Q: Which surface of the helix-turn-helix domain-containing protein from Azospirillum does this 81-residue minibinder cover? The two sequences come first.
Target: MGSQDPTSVDELGSRISLVVGLYKTKTQAARSAGTTLEMLNRYIRGEHKLPLEKATGLCEPVGVSMNWLAWGIGPMLLSDCTPAAPSALDRMDEALLANLVEGVDVFLAAEDLQLPPRHKARVTVLFYRLLERRRARLQTEGSDIPPELRIGGHPVDISADPDLSDIVRLAE
Starting binder: SKEEKEYEKLKKEYEELKKIYKDPSISYEEKIKKLEKLIKELKEFGNKPTNISMFKYLMLMMILALAIFKLKILKKKLKKQ

Here is the predicted structure of the unmutated complex.
């Protein structure tokens, strides 16, 4: 049975195996990691947790992101990564999601609207994305950078969002 | 606060607009104008860095989405006239 915990030794072992696949031989991967072939197999099988220094030696020659190996976050290869590494702002906020689910239900009840569960899920995803971007803007602007001067940031325009059109059709 | 007062003003404006939207004696053109005004105000509020609870912000953004939906409906009805 697979685990959903990206830090579990089983999930880490699977990612280690993918990195090893980038080497010509498993022996070369073991040498690069500074370990034996036997120990590398144990790391892949989840029998031991890969130490950081060995993970670095494994990832660096083949251009693999340490964030991806450690957490499953972002692209596997550094050539596909943006300069802005994932931050705490990219993580799912369980408290925000819980408040959103409640808020959607409260709003729909107040407006006497009923949405099929699939449509309610789409609305929830849309507004989670909106609220997450809003919080990120507020946190950034707390650091005294005016919104009009931020690189890559701009207000979310709900009217241009294609998912909003789908919500409108389904609420009919 | 100033942000709280703006929230209450926009919420109140939306409640009035709901009555106008349901009133058959009011033309589609007038309903469209009022919806466009509210949508503009809500977009301006949503783009500001404001100190307002996340719940109130969510309510206003859902009102914005619903107003855009109603505007699209009215514009379709106007074209059929």
């Amino acid at each position: 049975m697979g685990s959903q915990d990206p830090t579990s030794v089983d999930e880490l072992g699977s990612r280690i195996s993918l990195v090893v696949g980038l080497y010509k031989t498993k022996t070369q991967a073991a040498r690069s990691a500074g370990t034996t072939l036997e120990m590398l197999n144990r790391y892949i099988r989840g029998e031991h947790k890969l130490p950081l220094e060995k993970a670095t030696g494994l990832c660096e020659p083949v251009g693999v992101s340490m964030n991806w190996l450690a957490w499953g976050i972002g692209p596997m290869l550094l050539s596909d990564c943006t300069p802005a590494a994932p931050s705490a702002l990219d993580r799912m906020d369980e408290a925000l999601l819980a408040n959103l689910v409640e808020g959607v239900d409260v709003f729909l009840a107040a407006e006497d609207l009923q949405l099929p569960p699939r449509h309610k899920a789409r609305v929830t995803v849309l507004f989670y994305r909106l609220l997450e971007r809003r919080r990120a803007r507020l946190q950034t602007e707390g650091s005294d950078i005016p919104p009009e001067l931020r690189i890559g940031g701009h207000p979310v325009d709900i009217s241009a969002d294609p998912d909003l059109s789908d919500i409108v059709r389904l609420a009919e | 606060s100033k942000e709280e007062k703006e929230y209450e003003k926009l919420k109140k404006e939306y409640e009035e607009l709901k009555k106008i939207y349901k009133d058959p004696s009011i033309s589609y053109e007038e309903k469209i104008k009022k919806l466009e005004k509210l949508i503009k105000e809500l977009k301006e509020f949503g783009n500001k860095p404001t100190n307002i609870s996340m719940f109130k912000y969510l309510m206003l953004m859902m009102i914005l989405a619903l107003a855009i939906f109603k505007l699209k409906i009215l514009k379709k009805k106007l074209k059929k006239q």

A: Mostly a greasy surface on the target's helices, built from L96, L100, G103, V104, F107, F127, L130 and L131. Charged target residues sit nearby: E111, R134 and E172. A further patch includes the target's I158, S159 and V168. The binder is modelled as three helices, and helix 3 makes most of the contacts, while Y14 and K18 on helix 1 meet target E111. The structures are models, and whether a mutation helps or hurts binding is likewise a computed prediction that no measurement has confirmed.

Q: The first step changes two positions on binder helix 3, L64Y + F69I. What happens?

A: The pair is expected to enhance affinity by a large margin, so both mutations enter the parent sequence. L64 touches only the target's I158; Y64 reaches I158 and L164. F69 lies against target V168 and E172, whereas I69 meets V168 and A171. The pose also shifts, and binder N47 gains a side-chain H-bond to the backbone of target I158. An aliphatic side chain probably suits the V168 and A171 patch, but the two contributions can't be separated.

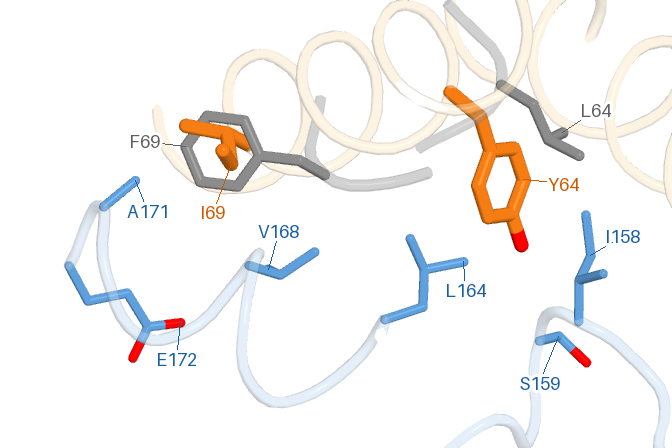
Close-up of F69I and L64Y, with the old side chains gray, the new ones orange, and target residues including I158, L164, V168 and A171 blue. Only one of the repeated predictions is pictured each time, with dashes for its possible hydrogen bonds; the text goes by what most predictions agree on, which may be fewer bonds.

Q: Next come G46L on helix 2 and M54D on helix 3. How does G46L + M54D compare with the parent sequence?

A: It is a far better predicted binder, and both mutations are carried forward. L46 only grazes target I158, much as G46 does. The clearer change is at position 54: M54 rests against target L96, L131 and L149, while D54 keeps L96 and forms salt bridges with R134 and R135. A negative charge beside two arginines is a likely source of the gain. Still, the pose moves again, and the backbones of binder T50 and I52 each gain an H-bond to R134, so the credit stays shared.

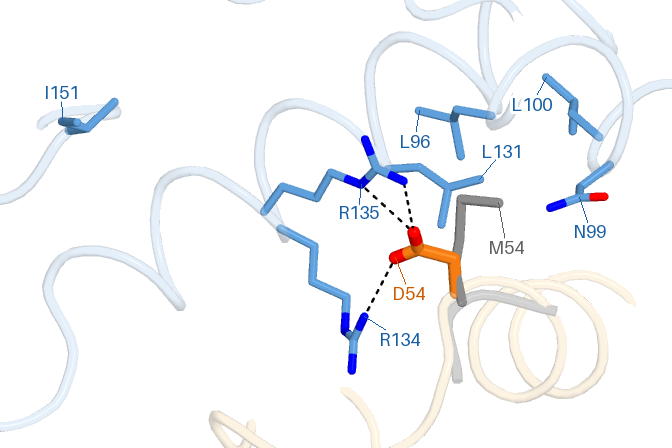
Close-up of M54D beside target residues including L96, L131, R134 and R135.

Q: What does D54N + M61R do, with both positions on helix 3?

A: It is expected to reduce affinity greatly, so the parent sequence stays as it is. N54 keeps an H-bond to target R134 but loses the salt bridges and the contact with L96. M61 sits against the target's F127, L130 and L131; R61 keeps the first two. Binder K43 also loses its salt bridge with target D157. A charged arginine is probably a poor match for that greasy surface, though neither mutation is tested alone.

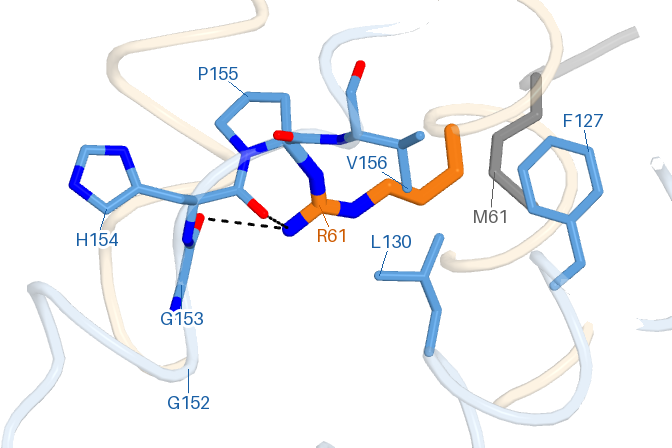
Close-up of M61R with target residues including F127 and L130.

Q: And K18F + K43R, on helices 1 and 2?

A: This pair is a poorer predicted binder, by a plain margin, and isn't adopted. K18 pairs its positive charge with target E111; F18 still touches E111 but can't form a salt bridge. K43 bonds to D157 and S159 and also lies against I158, yet R43 keeps only the I158 contact. The lost charge pairing is a reasonable explanation, with the blame undivided between the two positions.

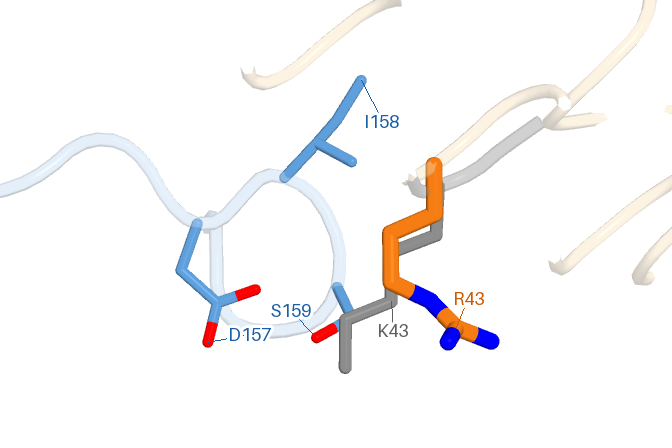
Close-up of K43R near the target's D157, I158 and S159.

Q: Two neighbours on helix 3 get smaller in I68A + I69V. What is the prediction?

A: Affinity is expected to fall sharply, and the parent sequence is kept. Yet the contacts at the two positions look the same: A68 still meets target V168, and V69 still meets V168, A171 and E172. The one listed loss is elsewhere, between binder M61 and target L131. Smaller side chains may bury less greasy surface, but the contacts alone don't account for so large a drop.

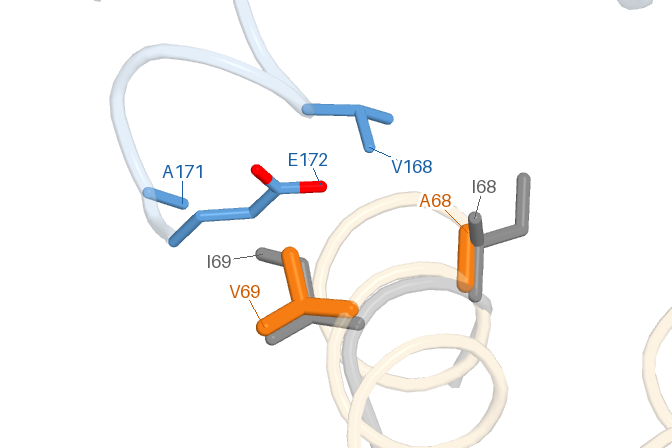
Close-up of I69V and I68A against the target's V168, A171 and E172.

Q: I20V + D54N joins a helix 1 position to a helix 3 position. Does it help?

A: No, it is a much poorer predicted binder, and neither mutation is kept. Position 20 has no steady contact with the target before or after. At position 54, asparagine still touches L96 and H-bonds to R134, but the salt bridges to R134 and R135 are gone. Losing the negative charge is the likelier cause, although a change within the binder from I20V can't be excluded.

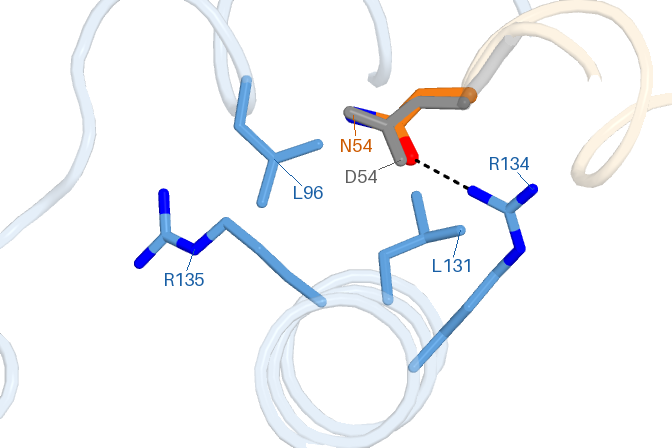
Close-up of D54N beside the target's L96, L131, R134 and R135.

Q: How does I63M + A65L fare, again on helix 3?

A: It is expected to reduce affinity by a wide margin, leaving the parent sequence unchanged. M63 holds the same contact with target F107 as I63 does. A65 only skims target L164, I167 and V168, while L65 lies against V123 and F127. Meanwhile, binder D54 loses L96 and F55 loses G103. The added bulk at 65 may disturb its surroundings, but the pair doesn't isolate that effect.

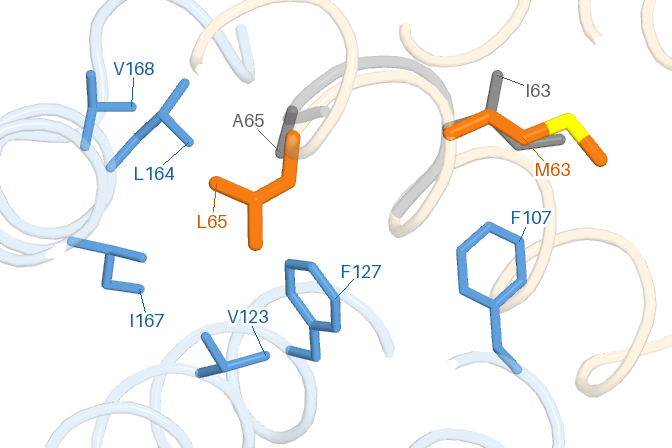
Close-up of A65L and I63M with target residues including F107, V123 and F127.

Q: What about L46F + I52K, one on helix 2 and one in the loop before helix 3?

A: The prediction is a large loss of affinity, and the parent sequence stands. F46 has no steady target contact, where L46 has only a slight one with I158. The backbone of I52 H-bonds to target R134; with K52 that bond disappears and only a marginal contact remains. Placing a lysine near an arginine probably adds charge repulsion. The salt bridge from binder K43 to D157 is lost too.

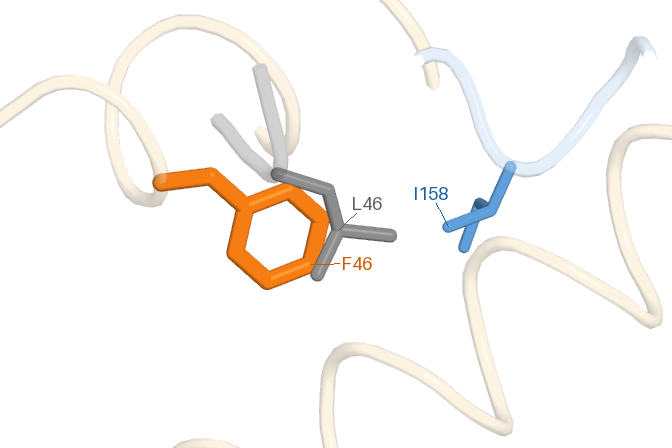
Close-up of L46F near target I158.

Q: K43N + Y64L alters helix 2 and helix 3. Where does that land?

A: It is expected to leave affinity about where it is, and the parent sequence is retained. N43 gives up the salt bridge with target D157 but H-bonds to S159, through both its side chain and its backbone. L64 touches I158 and L164, just as Y64 does. The kept greasy contact may be why the ring isn't missed, though two opposing effects could also cancel.

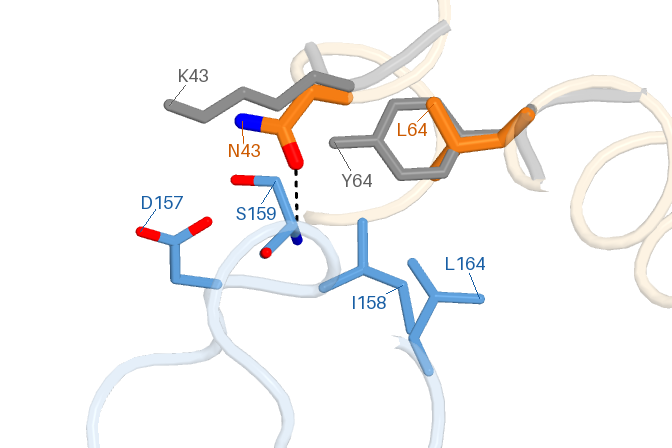
Close-up of K43N and Y64L with the target's D157, I158, S159 and L164.

Q: Then D54N + Y64F, both on helix 3?

A: This is a far poorer predicted binder, so the parent sequence doesn't change. N54 keeps L96 and an H-bond to R134 while losing both salt bridges. F64 still touches I158 but trades L164 for S159. The missing charge at 54 is again a plausible cause, with some doubt left by the partner mutation.

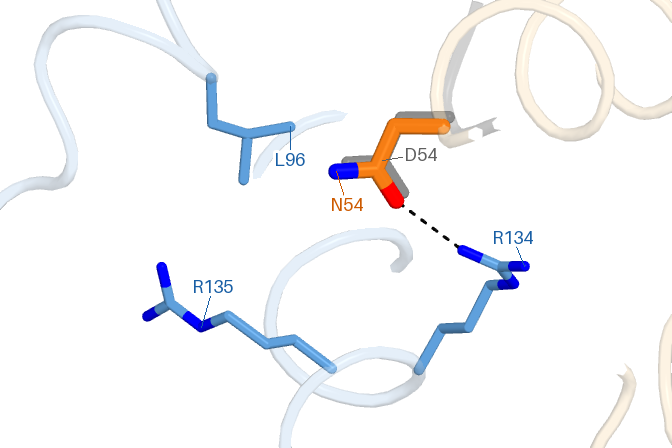
Close-up of D54N facing the target's L96, R134 and R135.

Q: Does a greasy side chain do better there, as in D54L + K72R?

A: Affinity is expected to drop heavily, and both mutations are set aside. L54 gathers greasy contacts with target L96, N99 and I151, but has nothing to pair with R134 and R135. On the same helix, R72 keeps the salt bridge of K72 with target E172 and adds contact with V168. The extra greasy contacts apparently don't make up for the lost charge pairing, if position 54 is indeed responsible.

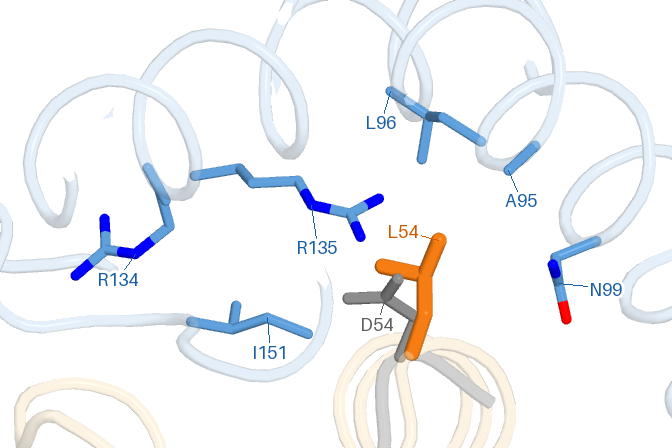
Close-up of D54L with target residues including L96, N99, R134, R135 and I151.

Q: What follows from P49N + Y57R, in the loop and on helix 3?

A: A much poorer predicted binder, which isn't carried forward. In the parent sequence, P49 touches target E141 and Y57 rests against R134. The variant yields no reliable pose, so its new contacts can't be read. An arginine at 57 would place like charges close together near R134, which may contribute.

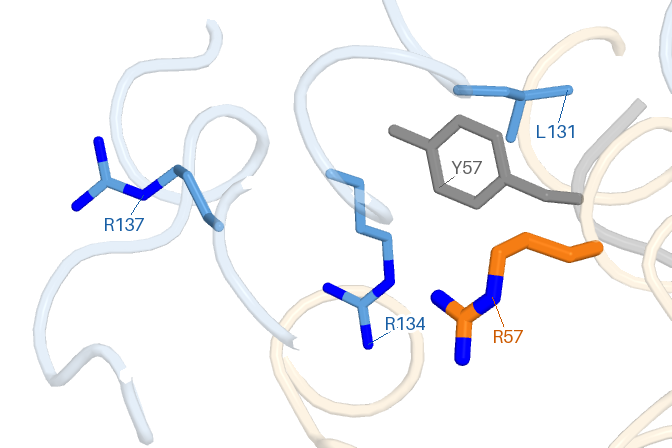
Close-up of Y57R with the target's L131, R134 and R137.

Q: And N47K + M62Q, on helices 2 and 3?

A: It is expected to reduce affinity strongly, so the parent sequence remains. N47 touches target V156 and D157 and its side chain H-bonds to the backbone of I158. M62 lies against V104, F107 and F127. No trustworthy pose emerges for the variant. Polar glutamine is probably a poor substitute among those greasy residues, but N47K may also matter.

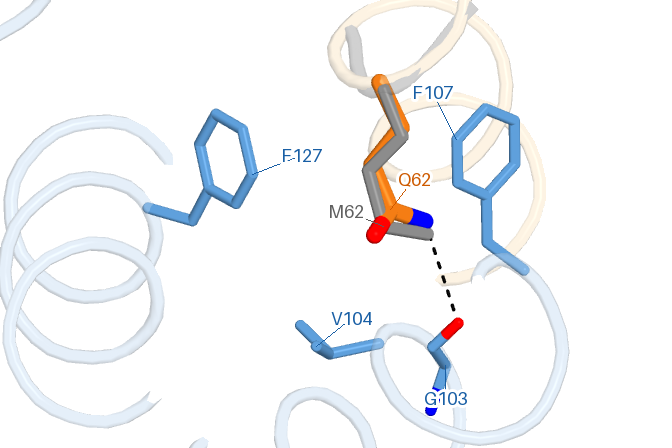
Close-up of M62Q among the target's G103, V104, F107 and F127.

Q: Can tyrosines serve on helix 3, as in L58Y + I63Y?

A: The pair is predicted to bind far more weakly, and the parent sequence holds. L58 touches target L100, G103, F127 and L131. Y58 keeps L100 and L131 and its side chain H-bonds to the backbone of V104, but G103 and F127 are lost. Y63 has no steady contact, whereas I63 meets F107. The larger rings probably fit this close-set greasy surface badly.

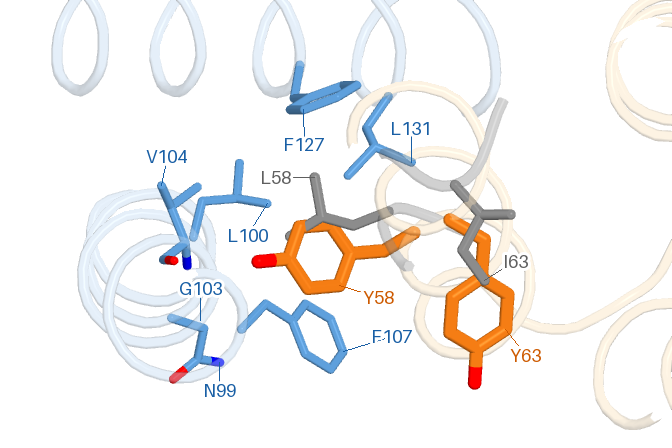
Close-up of L58Y and I63Y with target residues including L100, G103, F107 and F127.

Q: What does D54S + M62V do?

A: It is a far poorer predicted binder, and neither mutation is adopted. Here too the modelled pose is unreliable, so only the old contacts are informative: D54 with L96, R134 and R135, and M62 with V104, F107 and F127. Serine has no charge to offer the arginines, and that may explain part of the loss; the shorter valine could also contribute.

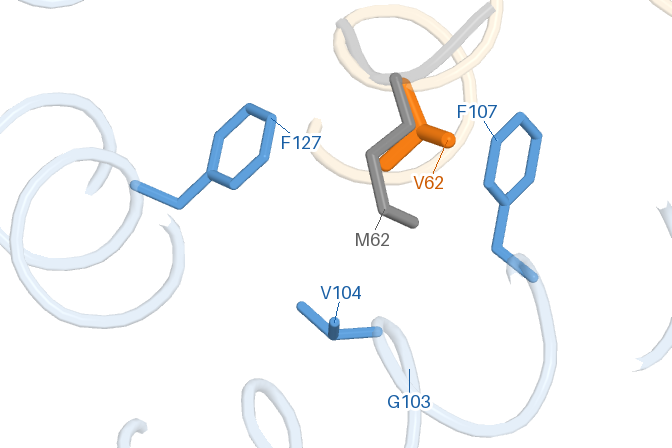
M62V laid onto the earlier design's pose, with the target's G103, V104, F107 and F127.

Q: How about Y57F + M61Y?

A: Affinity is expected to decrease by a large amount, leaving the parent sequence in place. F57 keeps target R134 and adds L131. Y61 keeps F127 and L130 but exchanges L131 for I158, and binder L58 loses L131. The bulkier ring at 61 may fit less well than flexible methionine, yet these modest contact changes don't explain the size of the drop.

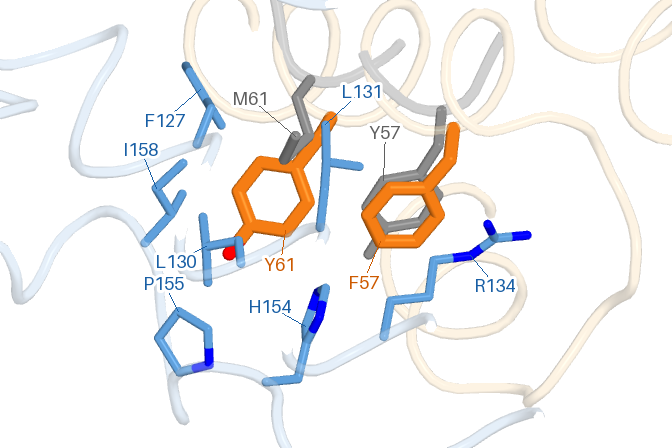
Close-up of M61Y and Y57F with target residues including F127, L130, L131 and R134.

Q: And K43R + M59S?

A: This one is a much poorer predicted binder, and the parent sequence is again retained. R43 touches S159 but loses the salt bridge with D157. M59 lies against target G103 and F107, while S59 only brushes F107. Swapping a long greasy side chain for a small polar one is a likely cost, shared to an unknown degree with K43R.

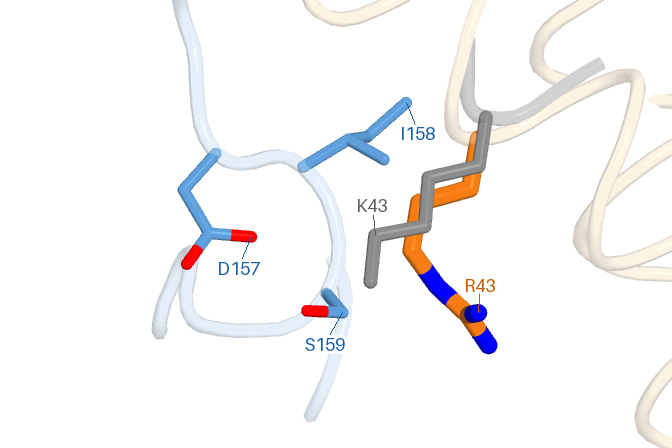
Close-up of K43R beside the target's D157, I158 and S159.

Q: Which sequence is the overall best, then?

A: The one that carries L64Y, F69I, G46L and M54D. It is expected to bind far better than the starting design.
Best design: SKEEKEYEKLKKEYEELKKIYKDPSISYEEKIKKLEKLIKELKEFLNKPTNISDFKYLMLMMIYALAIIKLKILKKKLKKQ

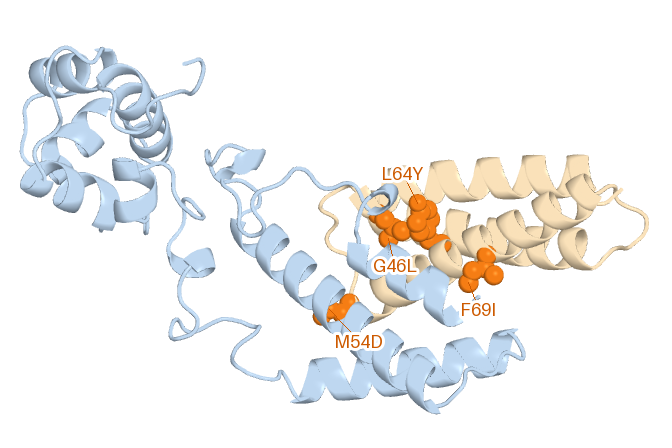
The whole final complex, with the target pale blue, the binder pale orange, and the side chains that differ from the start shown as orange spheres.

Q: What does this target want from a binder?

A: The predictions favor a greasy helix 3 with charges placed to match the target's own. Aspartate at 54 has the most consistent support: N, L and S all come with large predicted losses beside target R134 and R135, though always alongside another mutation. Leucine at 58, methionine at 59, 61 and 62, and isoleucine at 63 suit the surface around G103, F107 and F127; the polar, charged or bulkier replacements tried there all sit in poorer predicted binders, as does the shorter M62V. Isoleucines at 68 and 69 are favored over the smaller A and V, tested only as a pair.

Other positions are less settled. Tyrosine at 57 is favored over F and R, but each was tried with a partner. At 64, a greasy contact with I158 seems enough, since leucine holds level when paired with K43N. That same result leaves the K43 salt bridge with D157 in doubt as a requirement, even though both K43R pairs do worse. Lysine at 18 matches target E111, and a positive charge at 72 matches E172.

What the predictions advise against is adding positive charge near R134, putting polar or charged groups against the greasy helices, and assuming that extra bulk or extra contacts will mean tighter binding.